Interviewer: The target is a C2 domain-containing protein from Triplophysa, possibly just one domain of it.

Target sequence: MAFLYDVRLAFLVMLMLAQHLELTSAGVRVTGLRAENLSGADPSGNQADAYVKVNCNGVFRSMTEHRTDTDDPQWSAEFIIKNCEVGDTLALEVWDKDLIFDDHLYTCIIELKSGSYRITCPNKYYGTLYFDYIMF

Starting minibinder: SLEERIEKKREEYYEEALQYLLKVLGSIDKIISVKFKVIEHGNYLYPEYEIKVLHKGKERHFIVGFPDPV

Designer: All structures here are modeled, so every effect on binding is a prediction rather than a measurement.

Interviewer: The first trial is p.Gln19Glu, in the binder's first helix. What happens?

Designer: It is predicted to be harmless, with no real gain. Gln19 only grazes target Thr24, and the glutamate just brushes target His20. Binder Lys23 loses its hydrogen bond to that threonine, apparently at little cost. The starting design remains the parent sequence.

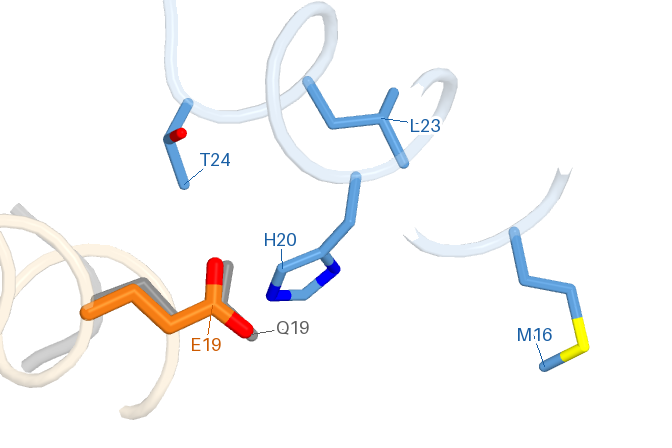
The p.Gln19Glu edit, with the old side chain gray, the new one orange, and target residues, including His20 and Thr24, blue. The close-ups each come from a single predicted structure, whose polar contacts are dashed; the text goes by what most predictions agree on, which may be fewer bonds.

Interviewer: What about p.Arg60Phe, in the third strand?

Designer: Computed binding goes down sharply. Arg60 forms a salt bridge with target Glu78, though it also lies near the like-charged target Arg29. Phenylalanine yields no reliable pose, perhaps because a bulky, nonpolar ring suits this charged patch poorly.

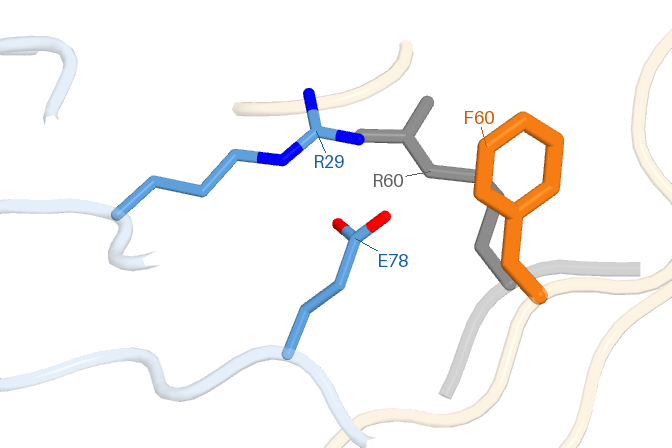
The p.Arg60Phe edit with target Arg29 and Glu78.

Interviewer: And p.Val24Arg, in the first helix?

Designer: It comes out far behind in the prediction. Val24 rests against target Arg29 and Phe136, and with arginine the complex has no convincing arrangement. A long, positive side chain probably crowds the site and repels that target arginine.

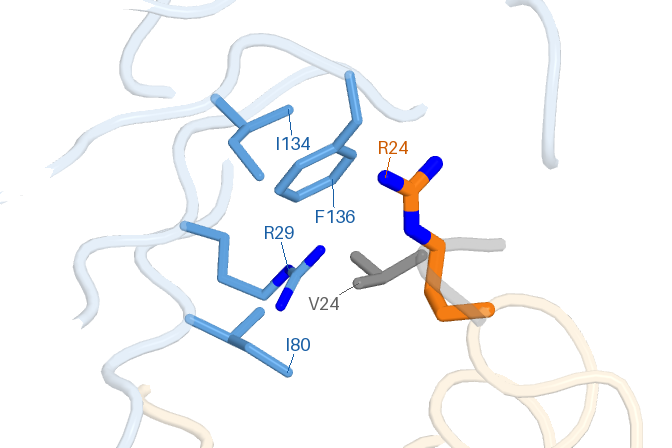
The p.Val24Arg edit with target Arg29, Ile80 and Phe136.

Interviewer: How does p.Tyr20Lys fare, in the same helix?

Designer: This is expected to be a much weaker binder. Tyr20 lies against target Thr24, Ser25, Ile80, Lys82 and Phe136, and hydrogen-bonds to Ser25. Lysine leaves the pose uncertain, plausibly because it removes a broad ring and brings positive charge near target Lys82.

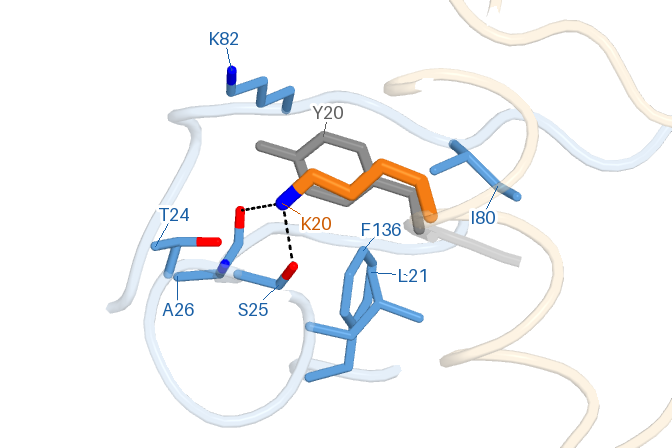
The p.Tyr20Lys edit with target Ser25, Ile80, Lys82 and Phe136.

Interviewer: What does p.Glu15Val do, also in that helix?

Designer: Computed binding goes up, and the edit enters the parent sequence. The contacts don't explain why. Glu15 hardly reaches target Met16, and valine has no consistent partner. Elsewhere, binder Tyr20 loses contact with target Thr24, binder Phe66 with target Lys82, and binder Gly65 its backbone hydrogen bond to target Ile80.

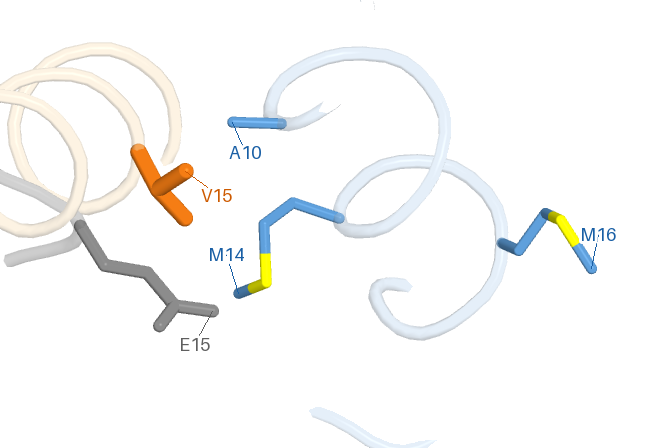
The p.Glu15Val edit with target Ala10, Met14 and Met16.

Interviewer: What comes of p.Gln19Met?

Designer: It comes out level in the prediction, so the parent sequence stays. Here Gln19 touches target Leu21, whereas methionine meets target Thr24. Binder Tyr20 regains that threonine too, and binder Lys37 forms a salt bridge with target Glu65, without a net benefit.

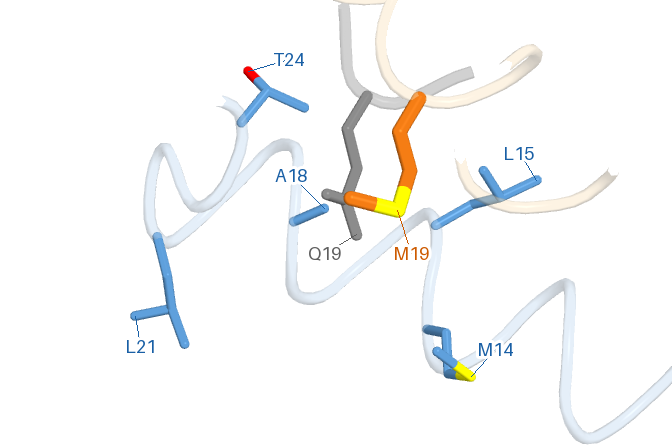
The p.Gln19Met edit with target Leu21 and Thr24.

Interviewer: And p.Gly65Ala, in the third strand?

Designer: That is predicted to be helpful and is carried forward. Glycine only skims target Ile80 and Lys82. Alanine makes backbone hydrogen bonds with both and touches target Arg61, while binder Phe66 recovers its contact with Lys82 and binder Ile63 leaves target Ala77. Alanine is less flexible than glycine, so it may steady the pairing between binder and target strands.

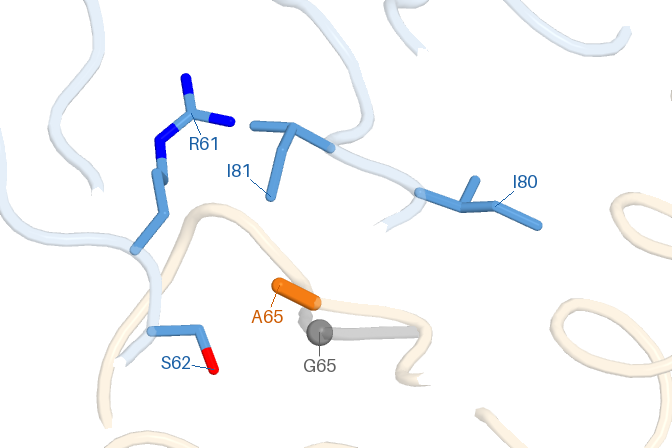
The p.Gly65Ala edit with target Arg61, Ile80 and Ile81.

Interviewer: What happens with p.Arg60Asn?

Designer: Computed binding holds steady, and the edit is left out. Asparagine gives up the salt bridge to target Glu78, but also the repulsion from target Arg29, and these may offset each other. The pose shifts, bringing the binder's first helix against target Val13 and Leu17. The salt bridge looks dispensable, so its loss alone is unlikely to explain the phenylalanine result.

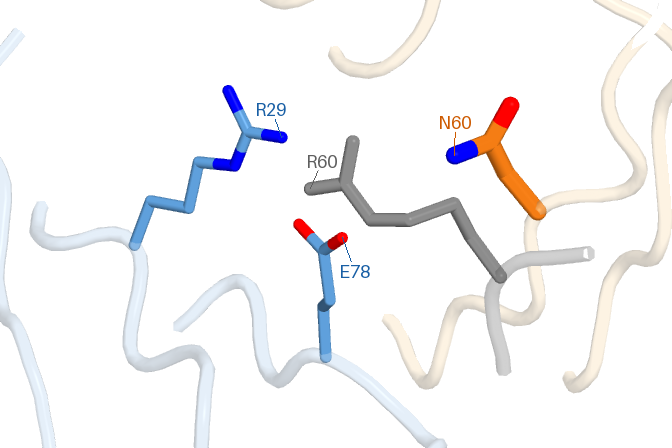
The p.Arg60Asn edit with target Arg29 and Glu78.

Interviewer: How about p.Val24Thr?

Designer: It is predicted to be harmless, leaving the parent sequence as it is. Valine now touches target Arg29, Ile80 and Phe136, and threonine keeps only Arg29. The two side chains have similar shapes, which suggests that compactness matters more here than being entirely nonpolar.

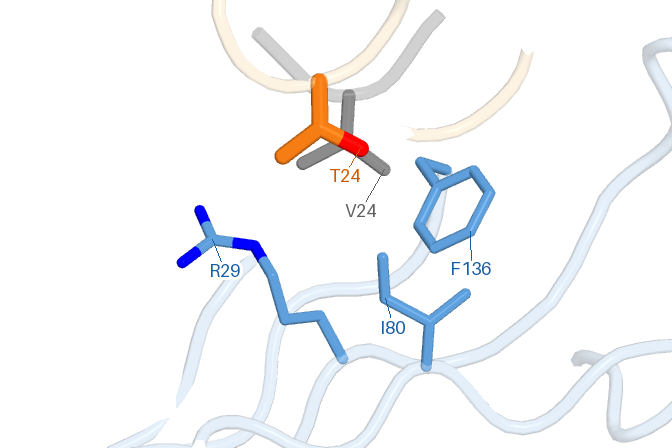
The p.Val24Thr edit with target Arg29, Ile80 and Phe136.

Interviewer: What about p.Gln19Ile together with p.Ile39Phe, in the first strand?

Designer: The pair is predicted to be very harmful. Gln19 now hydrogen-bonds to target His20 and touches target Leu21, while isoleucine scarcely reaches that leucine. At binder position 39, phenylalanine trades contact with target Phe60 for target Met63. The earlier tolerance at position 19 casts suspicion on the new ring, but neither edit is isolated.

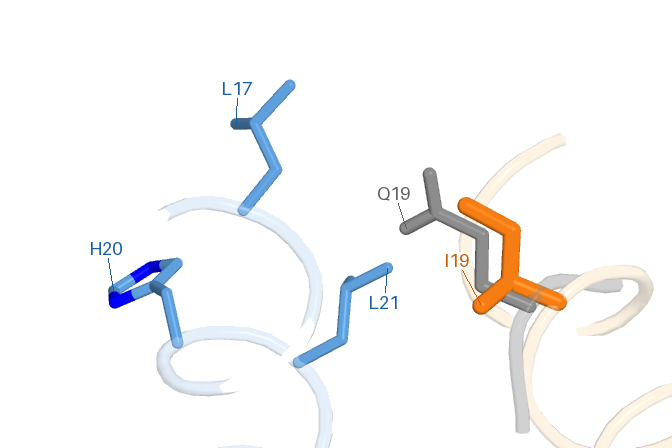
The p.Gln19Ile edit with target Leu17, His20 and Leu21.

Interviewer: And p.Gln19Thr alone?

Designer: Computed binding is essentially unchanged, and the parent sequence keeps glutamine. Threonine drops the contacts with target His20 and Leu21 and only brushes target Thr24. The hydrogen bond to that histidine therefore seems to contribute little.

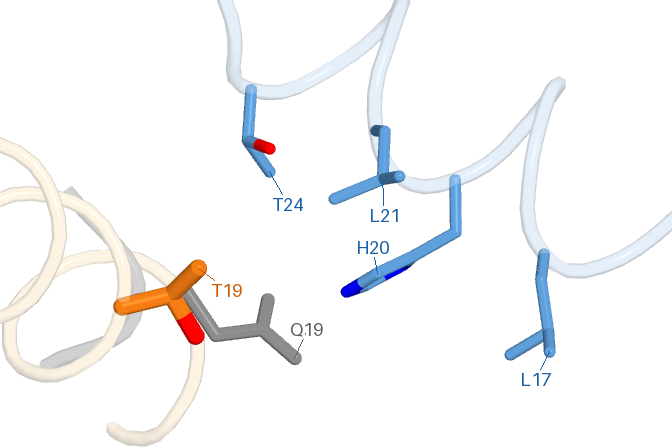
The p.Gln19Thr edit with target His20, Leu21 and Thr24.

Interviewer: What does p.Glu48Ala do, in the second strand?

Designer: It comes out even in the prediction and is not kept. Alanine cannot make glutamate's hydrogen bond to target Ser62. The pose shifts, however, and binder Val15 meets target Leu17 while binder Leu18 meets target Val13 and Met14. Those nonpolar contacts may compensate.

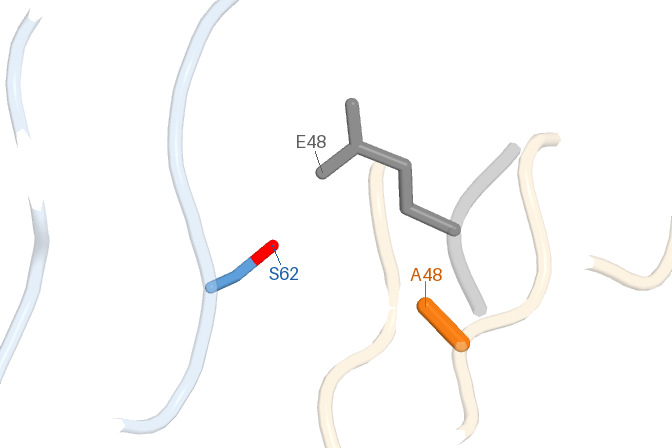
The p.Glu48Ala edit with target Ser62.

Interviewer: How does p.Ile63Trp fare, in the third strand?

Designer: Computed binding goes down steeply. Like isoleucine, tryptophan touches target Phe79 and makes backbone hydrogen bonds with target Glu78 and Ile80, so those contacts don't explain the drop. The pose does shift, perhaps to accommodate the much larger side chain.

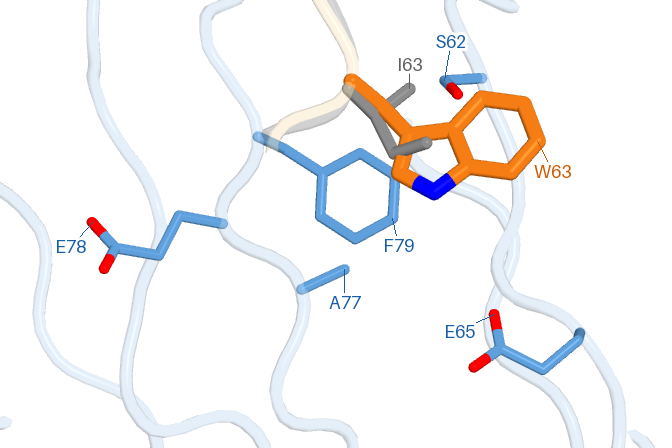
The p.Ile63Trp edit with target Ala77, Glu78 and Phe79.

Interviewer: What of p.Arg60Ala with p.Phe62Pro, in that same strand?

Designer: Together they come out far behind in the prediction. Alanine loses the salt bridge to target Glu78, and proline keeps little of phenylalanine's contact with target Glu78 and Ile80. The pose shifts, and binder Ala65 loses its backbone bond to target Lys82. Proline lacks a backbone NH and tends to distort strands, making it the likelier cause, though it is never tried alone.

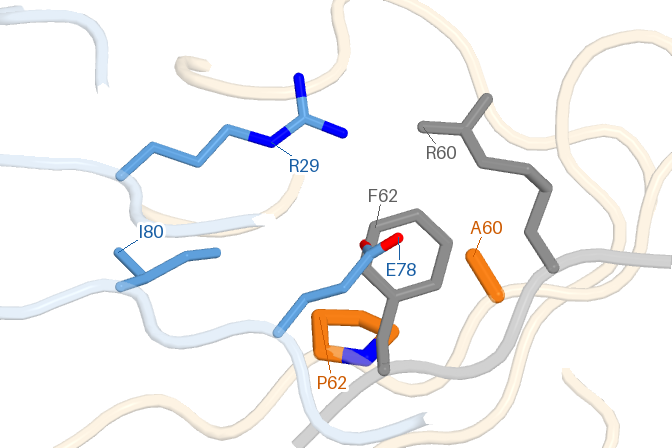
The p.Arg60Ala and p.Phe62Pro edits with target Arg29, Glu78 and Ile80.

Interviewer: And p.Val24Lys with p.Arg60Glu?

Designer: This is expected to be a weaker binder, and it adopts a different pose. Both positions leave their old partners around target Arg29. Binder Lys24 sits against target Tyr130, near the like-charged target Arg34, and binder Glu60 forms a salt bridge with target Arg118. That fits a dislike of long, positive side chains at position 24, but either edit could be responsible.

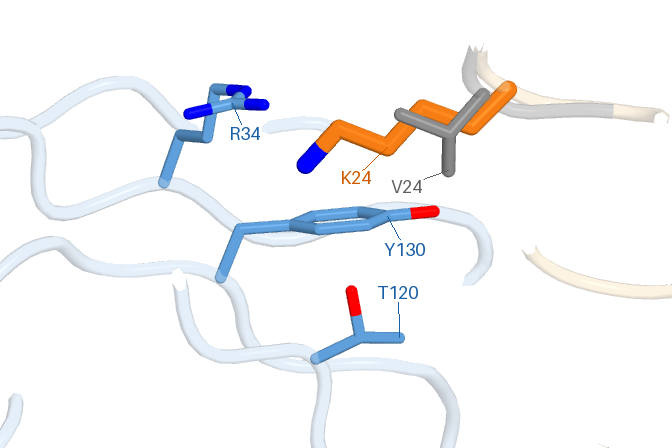
The p.Val24Lys edit, with the old binder laid onto the new pose, beside target Arg34, Thr120 and Tyr130.

Interviewer: What happens with p.Lys23Leu, in the first helix?

Designer: Computed binding hardly moves, so lysine stays. It hydrogen-bonds to the backbone of target Thr24 and Ser25 and touches target Phe136, whereas leucine finds no lasting partner. Binder Tyr20 also loses a hydrogen bond to Ser25. These polar links to the target loop appear optional.

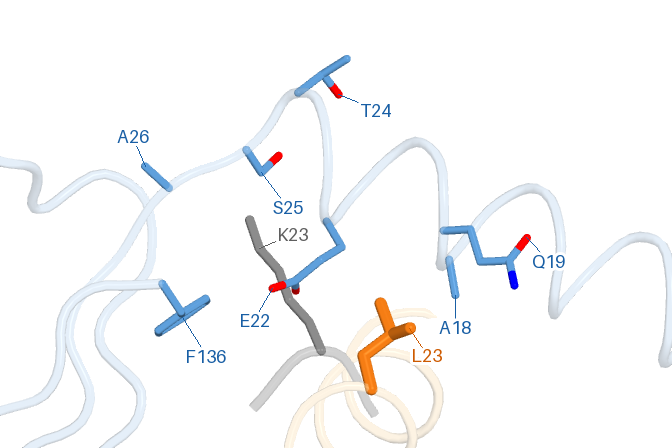
The p.Lys23Leu edit with target Thr24, Ser25 and Phe136.

Interviewer: How about p.Tyr20Phe with p.Ile63Leu?

Designer: The combination is predicted to be harmless, but is not adopted. Phenylalanine loses the hydrogen bonds to target Ser25 and the contacts with target Ile80 and Phe136, yet still lies against Ser25 and target Lys82. Leucine preserves the strand pairing and the contact with target Phe79, and adds target Ala77. Tyrosine's ring may matter more than its hydroxyl, although the edits could mask each other.

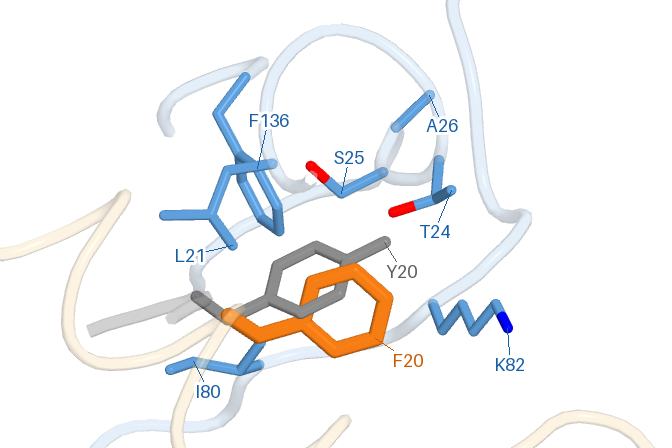
The p.Tyr20Phe edit with target Ser25, Ile80, Lys82 and Phe136.

Interviewer: And p.Tyr46Leu, in the second strand, with p.His61Trp, in the third?

Designer: A much weaker binder is expected. Leucine still touches target Phe60, and tryptophan keeps histidine's contact with target Ala77 and backbone bond to target Glu78. Elsewhere, binder His41 loses target Lys53, and binder Ala65 loses target Arg61. The changed bulk may unsettle the sheet, but the effect can't be assigned to either edit.

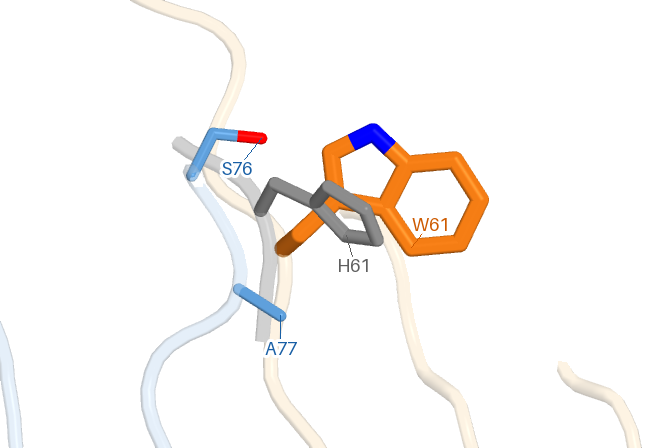
The p.His61Trp edit with target Ser76 and Ala77.

Interviewer: What about p.Lys30Glu, in the first strand, with p.Pro67Glu, in the loop after the third?

Designer: They come out ahead in the prediction, and both join the parent sequence. Binder position 30 has no consistent target partner before or after. Pro67 touches target Asn83, whereas glutamate also hydrogen-bonds to it, touches target Arg61 and forms a salt bridge with target Lys82. Negative charge plausibly suits that basic patch. The pose also shifts, bringing binder Arg10 and Tyr14 to target Tyr5 and costing binder Ala65 its backbone bond to Lys82. Neither edit can take sole credit.

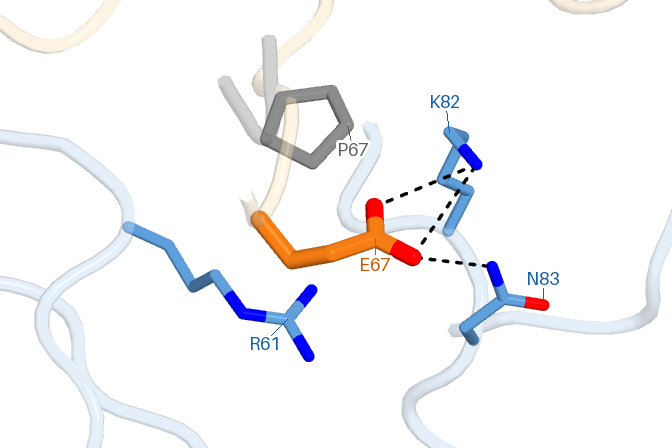
The p.Pro67Glu edit with target Arg61, Lys82 and Asn83.

Interviewer: Which design is best overall?

Designer: The one carrying p.Glu15Val, p.Lys30Glu, p.Gly65Ala and p.Pro67Glu. It is expected to be a much stronger binder than the start, and its interface is modeled with confidence.

Final sequence: SLEERIEKKREEYYVEALQYLLKVLGSIDEIISVKFKVIEHGNYLYPEYEIKVLHKGKERHFIVAFEDPV

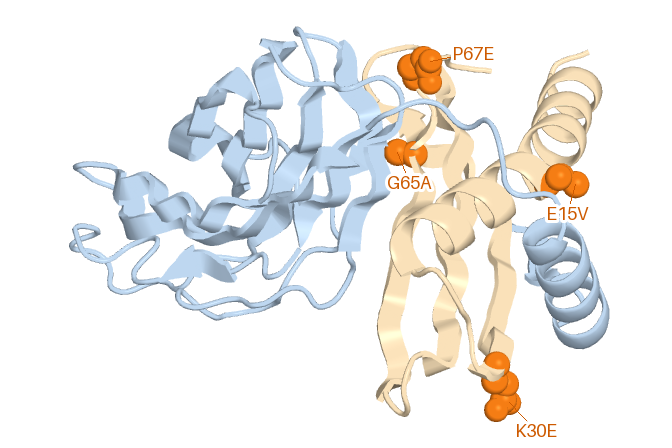
The final complex, with the target pale blue, the binder pale orange, and side chains that differ from the start as orange spheres.

Interviewer: What does this target want from a binder?

Designer: The predictions favor a binder strand, here positions 61 to 65, paired with the target backbone at Glu78 and Ile80. They favor a medium-sized aliphatic side chain at binder position 63 and alanine over glycine at 65. Glutamate at 67, beside target Lys82, looks suitable, though it arrives only with Glu30.

In the binder's helix, they favor an aromatic ring at 20, a compact side chain at 24 and, for unclear reasons, valine over glutamate at 15. Positions 19, 23 and 48 appear more forgiving. The final model also pairs the binder's first strand with the target's N-terminal strand and sets binder Leu18, Leu21, Leu22 and Ile31 against the nonpolar target helix around Met14, though no trial edits those residues.

The predictions argue against lysine at binder position 20, arginine at 24, phenylalanine at 60 and tryptophan at 63. With evidence only from paired edits, they also advise caution over lysine at 24, phenylalanine at 39, leucine at 46, tryptophan at 61 and proline at 62.